Target, a SiaC family regulatory phosphoprotein domain-containing protein from Bacteroidota: MNPIKIEGTEDTPAVCLDKTIGVFEVSGRSLPEDAAGFYAPILKWLENYAADPNPKTEFTIKLEYFNTASSKLLLDLLTRLEKISNAKILWYSYEDDEDMQEAGQEFSELVEVPFELKNF

Starting nanobody, numbered sequentially along the chain: QVQLVESGGALVQPGGSLRLSCAASGRLSGIRSMRWYRQAPGKEREWVAYISILLGIPLYEDSVKGRFTISRDDARNTVYLQMNSLKPEDTAVYYCAALVRDLGNRELYWGQGTQVTVSS

Predicted structure:
């Protein structure tokens, strides 16, 4: 399956989804004007990946910020991982960013996938 | 301390609608989210809907998306769950919960629950 590589902008995250090398990462800032449109190909990619996943999947979230429209799409994205055997989520936040730390905690309570809350 | 009182549970036919209410009282200042959970007979309690300050918009478990709506009435300190297109699988005791964060403590307070039964 073809990888996704999206270059980040000031308002949209960088995305790398590559089954062959085992990289699954979303990073940067998420303030897209059309959150549903931005995340749609990512969600579709994950649906296809879930049909034949790698033996281990470590999905990395390195978002420095996300807006409220992105919250819904992030939940959809992370929920896709529930169907993947041996998946985990690595949620990164800065040590002094209590809001992003709490956001990771809240998402961990909403999805049935193990989280590791990590610092940059 | 937060006290939560649910109401509105009933017997309804498949395809019907029902609105649950959760009145909150006591010390409300530390509340970070209000939530609905449900517990079907012989199953574990599962989240249904979240409304939180940090995530900004209401979030829903996949099986209820498009059918259920969580909302708040801040003047009455009340959270609602509007349930449309009800299915037998929605039969459960529904619990309101409030997540309170205060001085490093993170606690979840629960209501007593209200029974929803969907049967023909």
């Amino acid at each position: 399956m073809n990888p996704i590589k999206i270059e980040g902008t000031e308002d949209t995250p960088a995305v790398c989804l590559d089954k062959t090398i085992g990289v699954f990462e979303v990073s940067g800032r998420s303030l897209p004007e059309d959150a549903a449109g931005f995340y749609a190909p990512i969600l579709k990619w994950l649906e296809n990946y879930a049909a034949d996943p790698n033996p281990k999947t470590e999905f990395t979230i390195k978002l420095e910020y996300f807006n409220t429209a992105s919250s819904k799409l992030l939940l959809d994205l992370l929920t896709r991982l529930e169907k993947i055997s041996n998946a985990k989520i690595l949620w990164y936040s800065y040590e002094d960013d209590e809001d992003m730390q709490e956001a990771g905690q809240e998402f961990s309570e909403l999805v049935e996938v193990p989280f590791e809350l990590k610092n940059f | 301390q937060v006290q939560l009182v649910e109401s509105g549970g009933a017997l309804v036919q498949p395809g019907g609608s029902l609105r649950l209410s959760c009145a909150a009282s006591g010390r409300l200042s530390g509340i970070r989210s209000m939530r609905w959970y449900r517990q079907a007979p012989g199953k574990e309690r599962e989240w249904v809907a979240y409304i939180s300050i940090l995530l900004g918009i209401p979030l829903y478990e996949d099986s209820v998306k498009g059918r259920f709506t969580i909302s708040r009435d801040d003047a009455r300190n009340t959270v609602y769950l509007q349930m449309n297109s009800l299915k037998p699988e929605d039969t459960a005791v529904y619990y309101c919960a409030a997540l309170v964060r205060d001085l490093g403590n993170r606690e979840l307070y629960w209501g007593q629950g209200t029974q929803v039964t969907v049967s023909s």

All structures and binding outcomes here are computed predictions, not experimental measurements.

The first variant changes the nanobody's Leu55 to Asp and Leu59 to Trp in CDR2, and Arg106 to Lys in CDR3. Predicted affinity is lower. Originally, Leu55 sits against target Phe66, Ala103 and Phe107, Leu59 against target Lys72 and Leu75, and Arg106 forms salt bridges with target Glu102 and Glu109. The variant cannot be placed reliably. Putting a carboxylate in a hydrophobic patch is a plausible cause, though any of the changes could contribute.

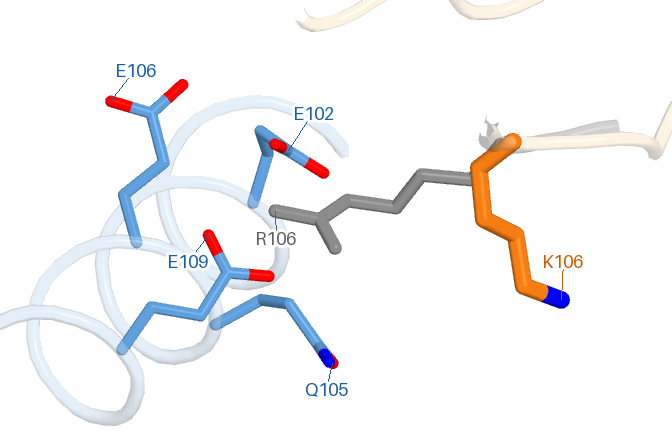
Arg106 to Lys overlaid on the earlier pose, with the old side chain gray, the new one orange, and target Glu102, Gln105, Glu106 and Glu109 blue. Dashes in these pictures mark polar contacts in a single prediction; the text counts only contacts that most of the models share.

Changing Leu54 to Val in CDR2 gives higher predicted affinity, and this becomes the current lead. Leucine lies against target Asp99 and Glu102, whereas valine meets Glu102 and Ala103. Trading a charged neighbor for alanine's methyl group probably suits a nonpolar side chain.

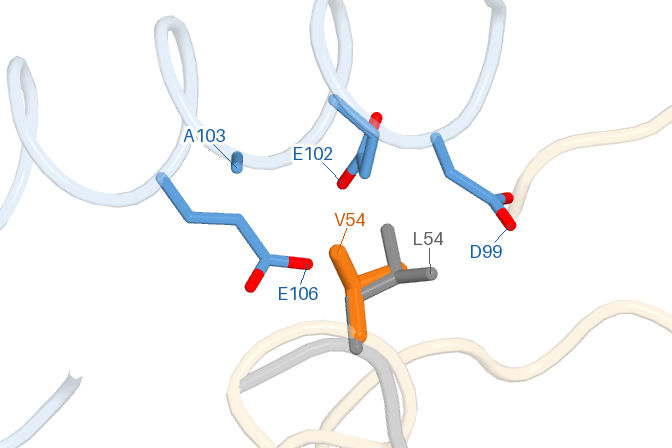
Leu54 to Val, with target Asp99, Glu102, Ala103 and Glu106.

Next come Arg35 to Asn in CDR1, with Leu99 to His and Arg101 to Leu in CDR3. Predicted affinity is far lower. In the current lead, Arg35 pairs with target Glu109 and Arg101 with target Glu102, while Leu99 only grazes the surface. No dependable pose emerges, possibly because neutral replacements give up the attraction to this acidic helix.

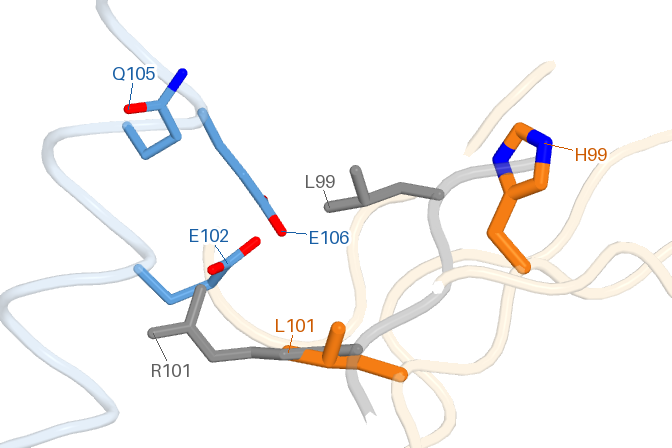
Arg101 to Leu and Leu99 to His, with target Glu102, Gln105 and Glu106.

Combining Arg35 to Tyr with Leu55 to Met and Gly56 to Tyr in CDR2 leaves predicted affinity much lower. This removes the charge facing target Glu109, reshapes the side chain in the hydrophobic patch, and adds a ring where glycine just brushes target Thr68. The new pose is too uncertain to separate these effects.

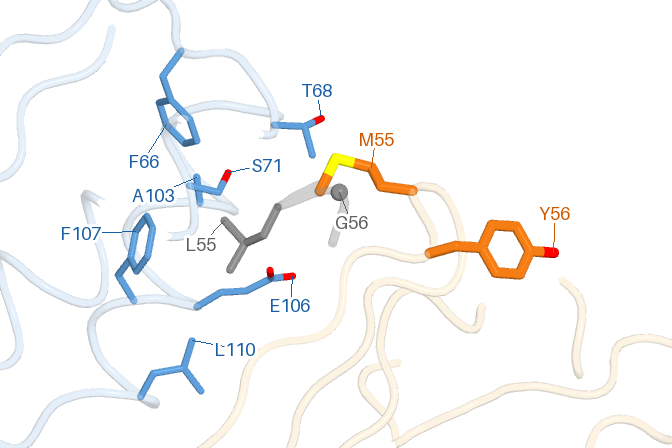
Leu55 to Met and Gly56 to Tyr overlaid on the earlier pose, with target Phe66, Thr68, Ala103 and Phe107.

With Arg32 to Asp alone, in CDR1, predicted affinity is far lower. The arginine makes only marginal contact with target Glu102 and Glu106, and the variant has no trustworthy pose, so direct contacts explain little. Repulsion between the aspartate and those glutamates is a reasonable inference, since charges act beyond touching distance.

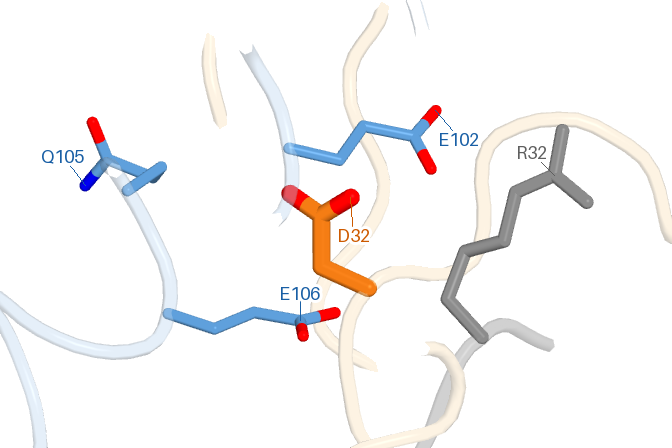
Arg32 to Asp, with target Glu102, Gln105 and Glu106.

Ser33 to Asn in CDR1 is paired with Leu108 to Thr in CDR3, and predicted affinity comes out lower. Asparagine hydrogen bonds to target Glu106, which serine hardly reaches, and position 108 has no consistent contact either way. Elsewhere, binder Leu55 loses its packing against target Phe66, and binder Arg106 its hydrogen bond to target Gln105. Those losses may outweigh the gain.

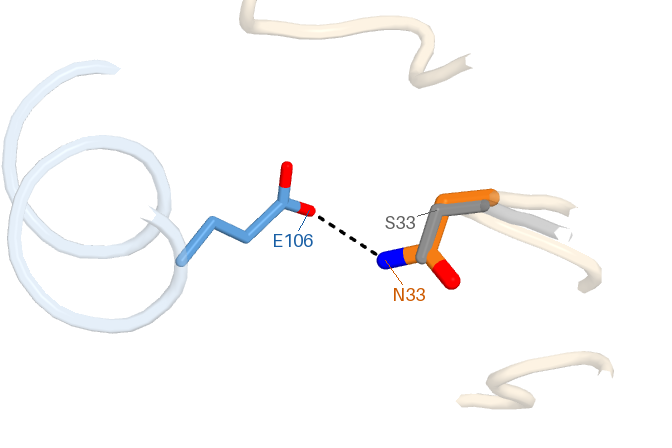
Ser33 to Asn, with target Glu106.

Another variant combines Ser33 to Asn with Ile53 to Phe in CDR2 and Leu103 to Arg in CDR3. Predicted affinity is higher, and all three join the current lead. Asn33 again bonds to target Glu106, position 53 still makes no steady contact, and Arg103 now skims target Glu98. Binder Arg101 gains a salt bridge to that glutamate, and binder Arg32 settles against target Glu102. Target Leu110 exchanges its contacts with binder Trp47 and Tyr50 for packing with Leu59. Extra positive charge near the acidic helix may help, but no single change can take the credit.

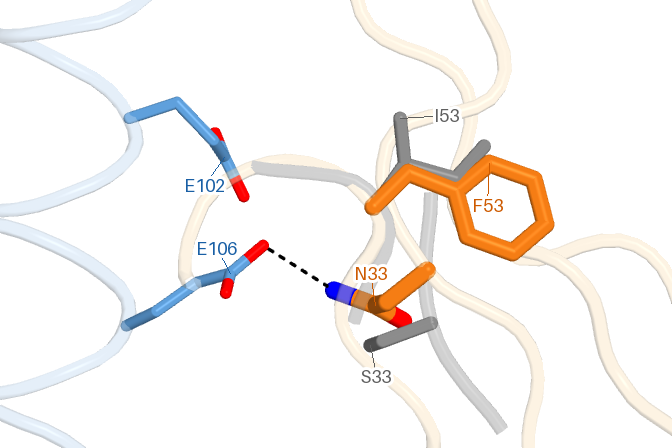
Ser33 to Asn and Ile53 to Phe, with target Glu102 and Glu106.

For Leu55 to Val together with Gly56 to Ala, predicted affinity is much lower. Besides its hydrophobic packing, Leu55 makes a backbone hydrogen bond with target Ser71. With no reliable new pose, the explanation is tentative: valine may be too short to reach the target's phenylalanines, or alanine may restrict a loop shape that glycine allows.

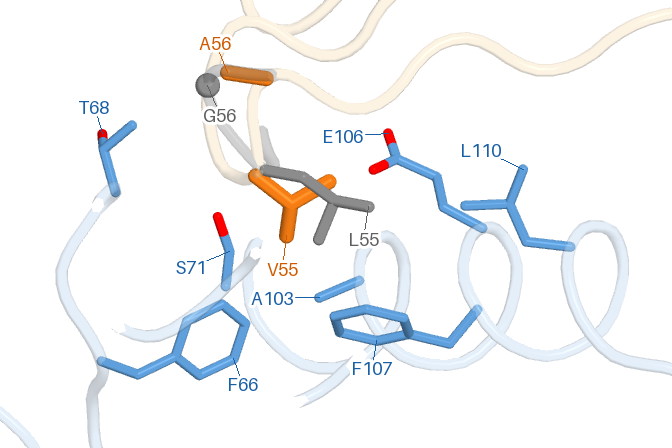
Leu55 to Val and Gly56 to Ala, with target Phe66, Thr68, Ser71 and Phe107.

Ser52 to Arg in CDR2, Arg101 to His and Arg106 to Thr together give far lower predicted affinity. In the current lead, Ser52 hydrogen bonds to target Glu106, and the two CDR3 arginines between them pair with target Glu98, Glu102 and Glu109. The variant's placement is unresolved. The shorter CDR3 residues probably forfeit those salt bridges, and arginine may not fit in serine's space.

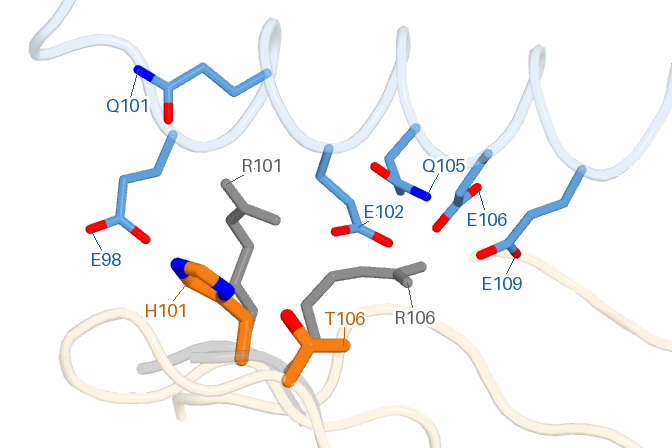
Arg101 to His and Arg106 to Thr overlaid on the earlier pose, with target Glu98, Glu102, Gln105 and Glu109.

The next variant carries Leu55 to Tyr and Gly56 to Glu. Its predicted affinity is far lower, and it finds no convincing pose. Tyrosine could be too bulky or polar for leucine's place beside target Phe66 and Phe107, while glutamate adds size and charge near target Thr68.

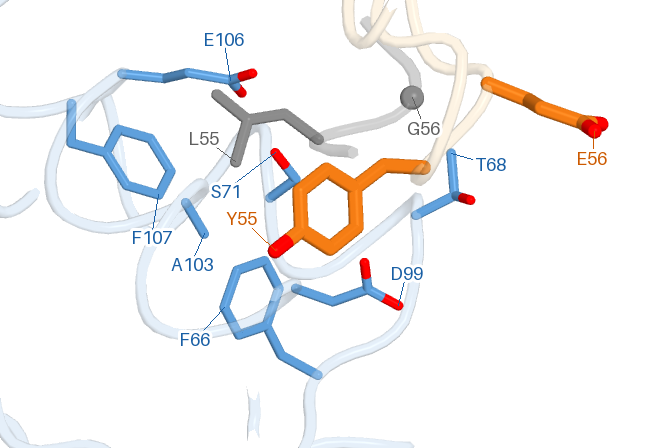
Leu55 to Tyr and Gly56 to Glu, with target Phe66, Thr68, Ala103 and Phe107.

In CDR3, Asn105 to Ile plus Arg106 to Ser yields lower predicted affinity. Neither residue at 105 engages the target steadily. Serine gives up the salt bridges to target Glu102 and Glu109 and the packing against Gln105, which seems the likeliest cost. Binder Arg101 also lets go of target Glu98 and Gln101, and binder Arg32 shifts its salt bridge from target Asp99 to Glu102. Added packing by binder Tyr50 and Leu55 apparently does not compensate.

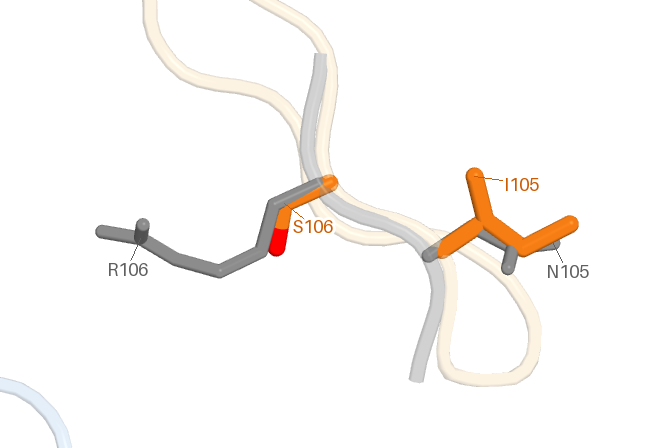
Arg106 to Ser and Asn105 to Ile, with the earlier binder overlaid on the new pose.

When Tyr50 to Trp in CDR2 accompanies Asn105 to Ile, predicted affinity is higher, and both enter the current lead. Tyrosine touches and hydrogen bonds to target Glu106. Tryptophan drops that bond but spreads across target Glu106, Glu109 and Leu110. Ile105 again has no lasting contact, so the broader ring is the likelier contributor, although it is not tested alone.

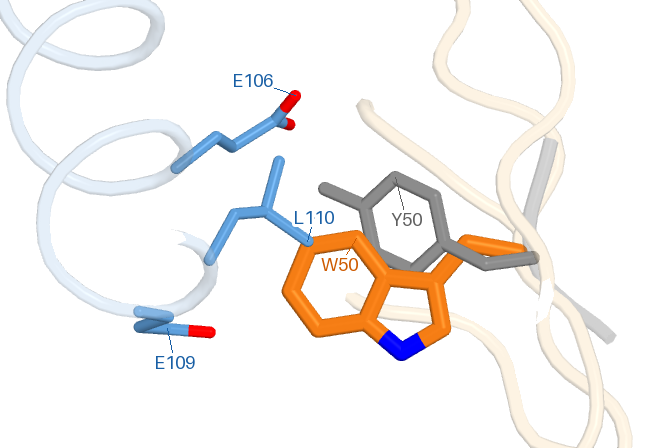
Tyr50 to Trp, with target Glu106, Glu109 and Leu110.

Val54 to Tyr and Arg101 to Gly come next, and predicted affinity is much lower. The complex cannot be modelled with confidence. Tyrosine may crowd valine's spot against target Glu102 and Ala103, while glycine has no side chain to replace arginine's contacts with target Glu98, Gln101 and Glu102.

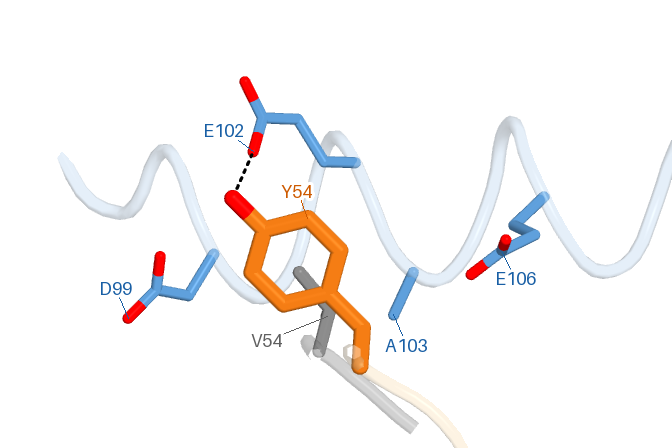
Val54 to Tyr, with target Asp99, Glu102, Ala103 and Glu106.

Arg101 to Trp on its own leaves predicted affinity about the same, so the current lead keeps arginine. The salt bridges disappear, but tryptophan lies along target Glu98, Gln101 and Glu102 and hydrogen bonds to Glu102. Binder Asn33 and Leu99 also gain contacts on that helix. Packing and hydrogen bonding seem able to stand in for charge here.

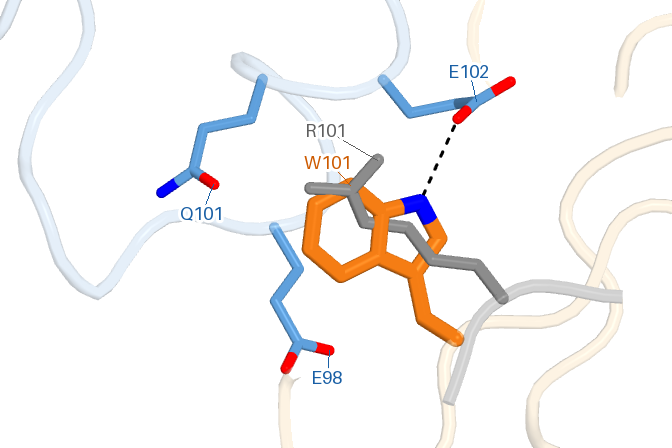
Arg101 to Trp, with target Glu98, Gln101 and Glu102.

With Leu55 to Gly, plus Arg103 to Glu and Gly104 to Ser in CDR3, predicted affinity is far lower. Glycine removes the side chain that covers the target's hydrophobic patch. Positions 103 and 104 only brush target Glu98 in the current lead, but a glutamate there could be repelled. The pose is uncertain, so both explanations remain inferences.

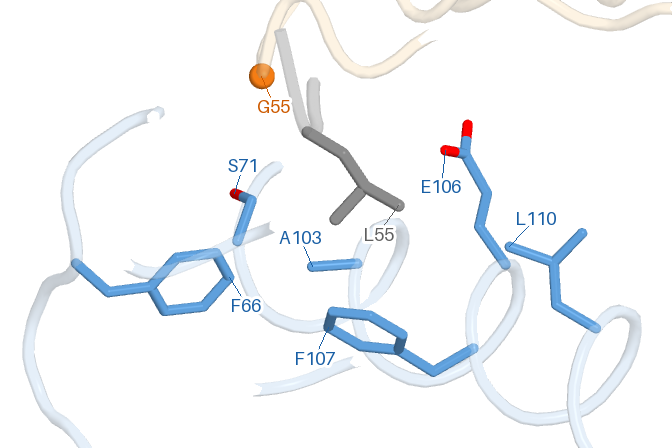
Leu55 to Gly overlaid on the earlier pose, with target Phe66, Ser71, Ala103 and Phe107.

Changing only Arg101 to Leu gives lower predicted affinity. Leucine scarcely reaches target Glu98 and Glu102, losing the salt bridges to them and the hydrogen bond to Gln101. Compared with tryptophan, this suggests that hydrophobicity is not enough, and that the position needs reach and a hydrogen bond donor.

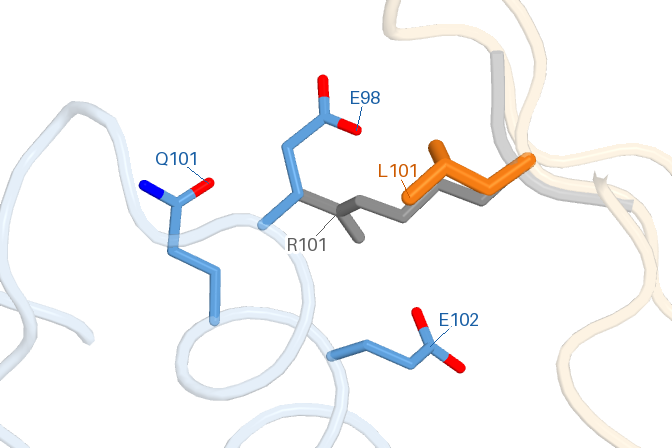
Arg101 to Leu, with target Glu98, Gln101 and Glu102.

The best design overall carries Ser33 to Asn, Tyr50 to Trp, Ile53 to Phe, Leu54 to Val, Leu103 to Arg and Asn105 to Ile. Its predicted affinity is far higher than the starting nanobody's, and its interface is modelled with confidence.

Final sequence: QVQLVESGGALVQPGGSLRLSCAASGRLSGIRNMRWYRQAPGKEREWVAWISFVLGIPLYEDSVKGRFTISRDDARNTVYLQMNSLKPEDTAVYYCAALVRDRGIRELYWGQGTQVTVSS

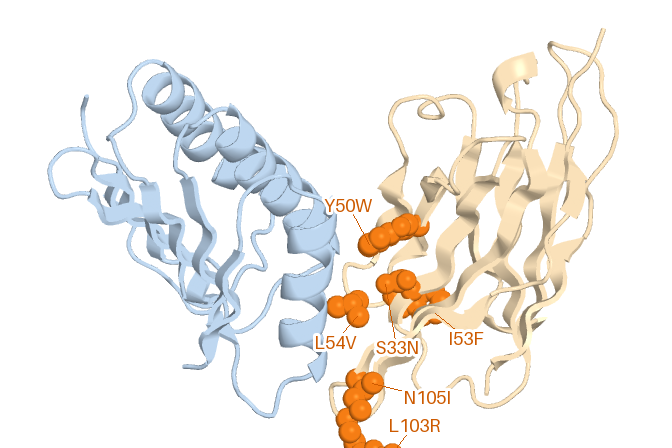
The final complex, with the target pale blue, the binder pale orange and side chains that differ from the start as orange spheres.

For this target, the predictions favor a binder that covers the hydrophobic patch with CDR2 and meets the acidic helix with positive charges and hydrogen bond donors. In CDR2, that means leucine at 55 against target Phe66, Ala103 and Phe107, compact valine at 54, glycine at 56, and probably a broad aromatic at 50 reaching target Leu110. Along the helix, they favor binder arginines at 32, 35 and 106, with small polar Asn33 and Ser52 bonding to target Glu106. Binder position 101 suits a large donor, either arginine or tryptophan.

The predictions disfavor aspartate at binder position 32 and leucine at 101, each tested alone. Every variant replacing binder Arg35, Leu55, Gly56 or Arg106 also has lower predicted affinity, so these look worth keeping, although that evidence comes entirely from combined changes.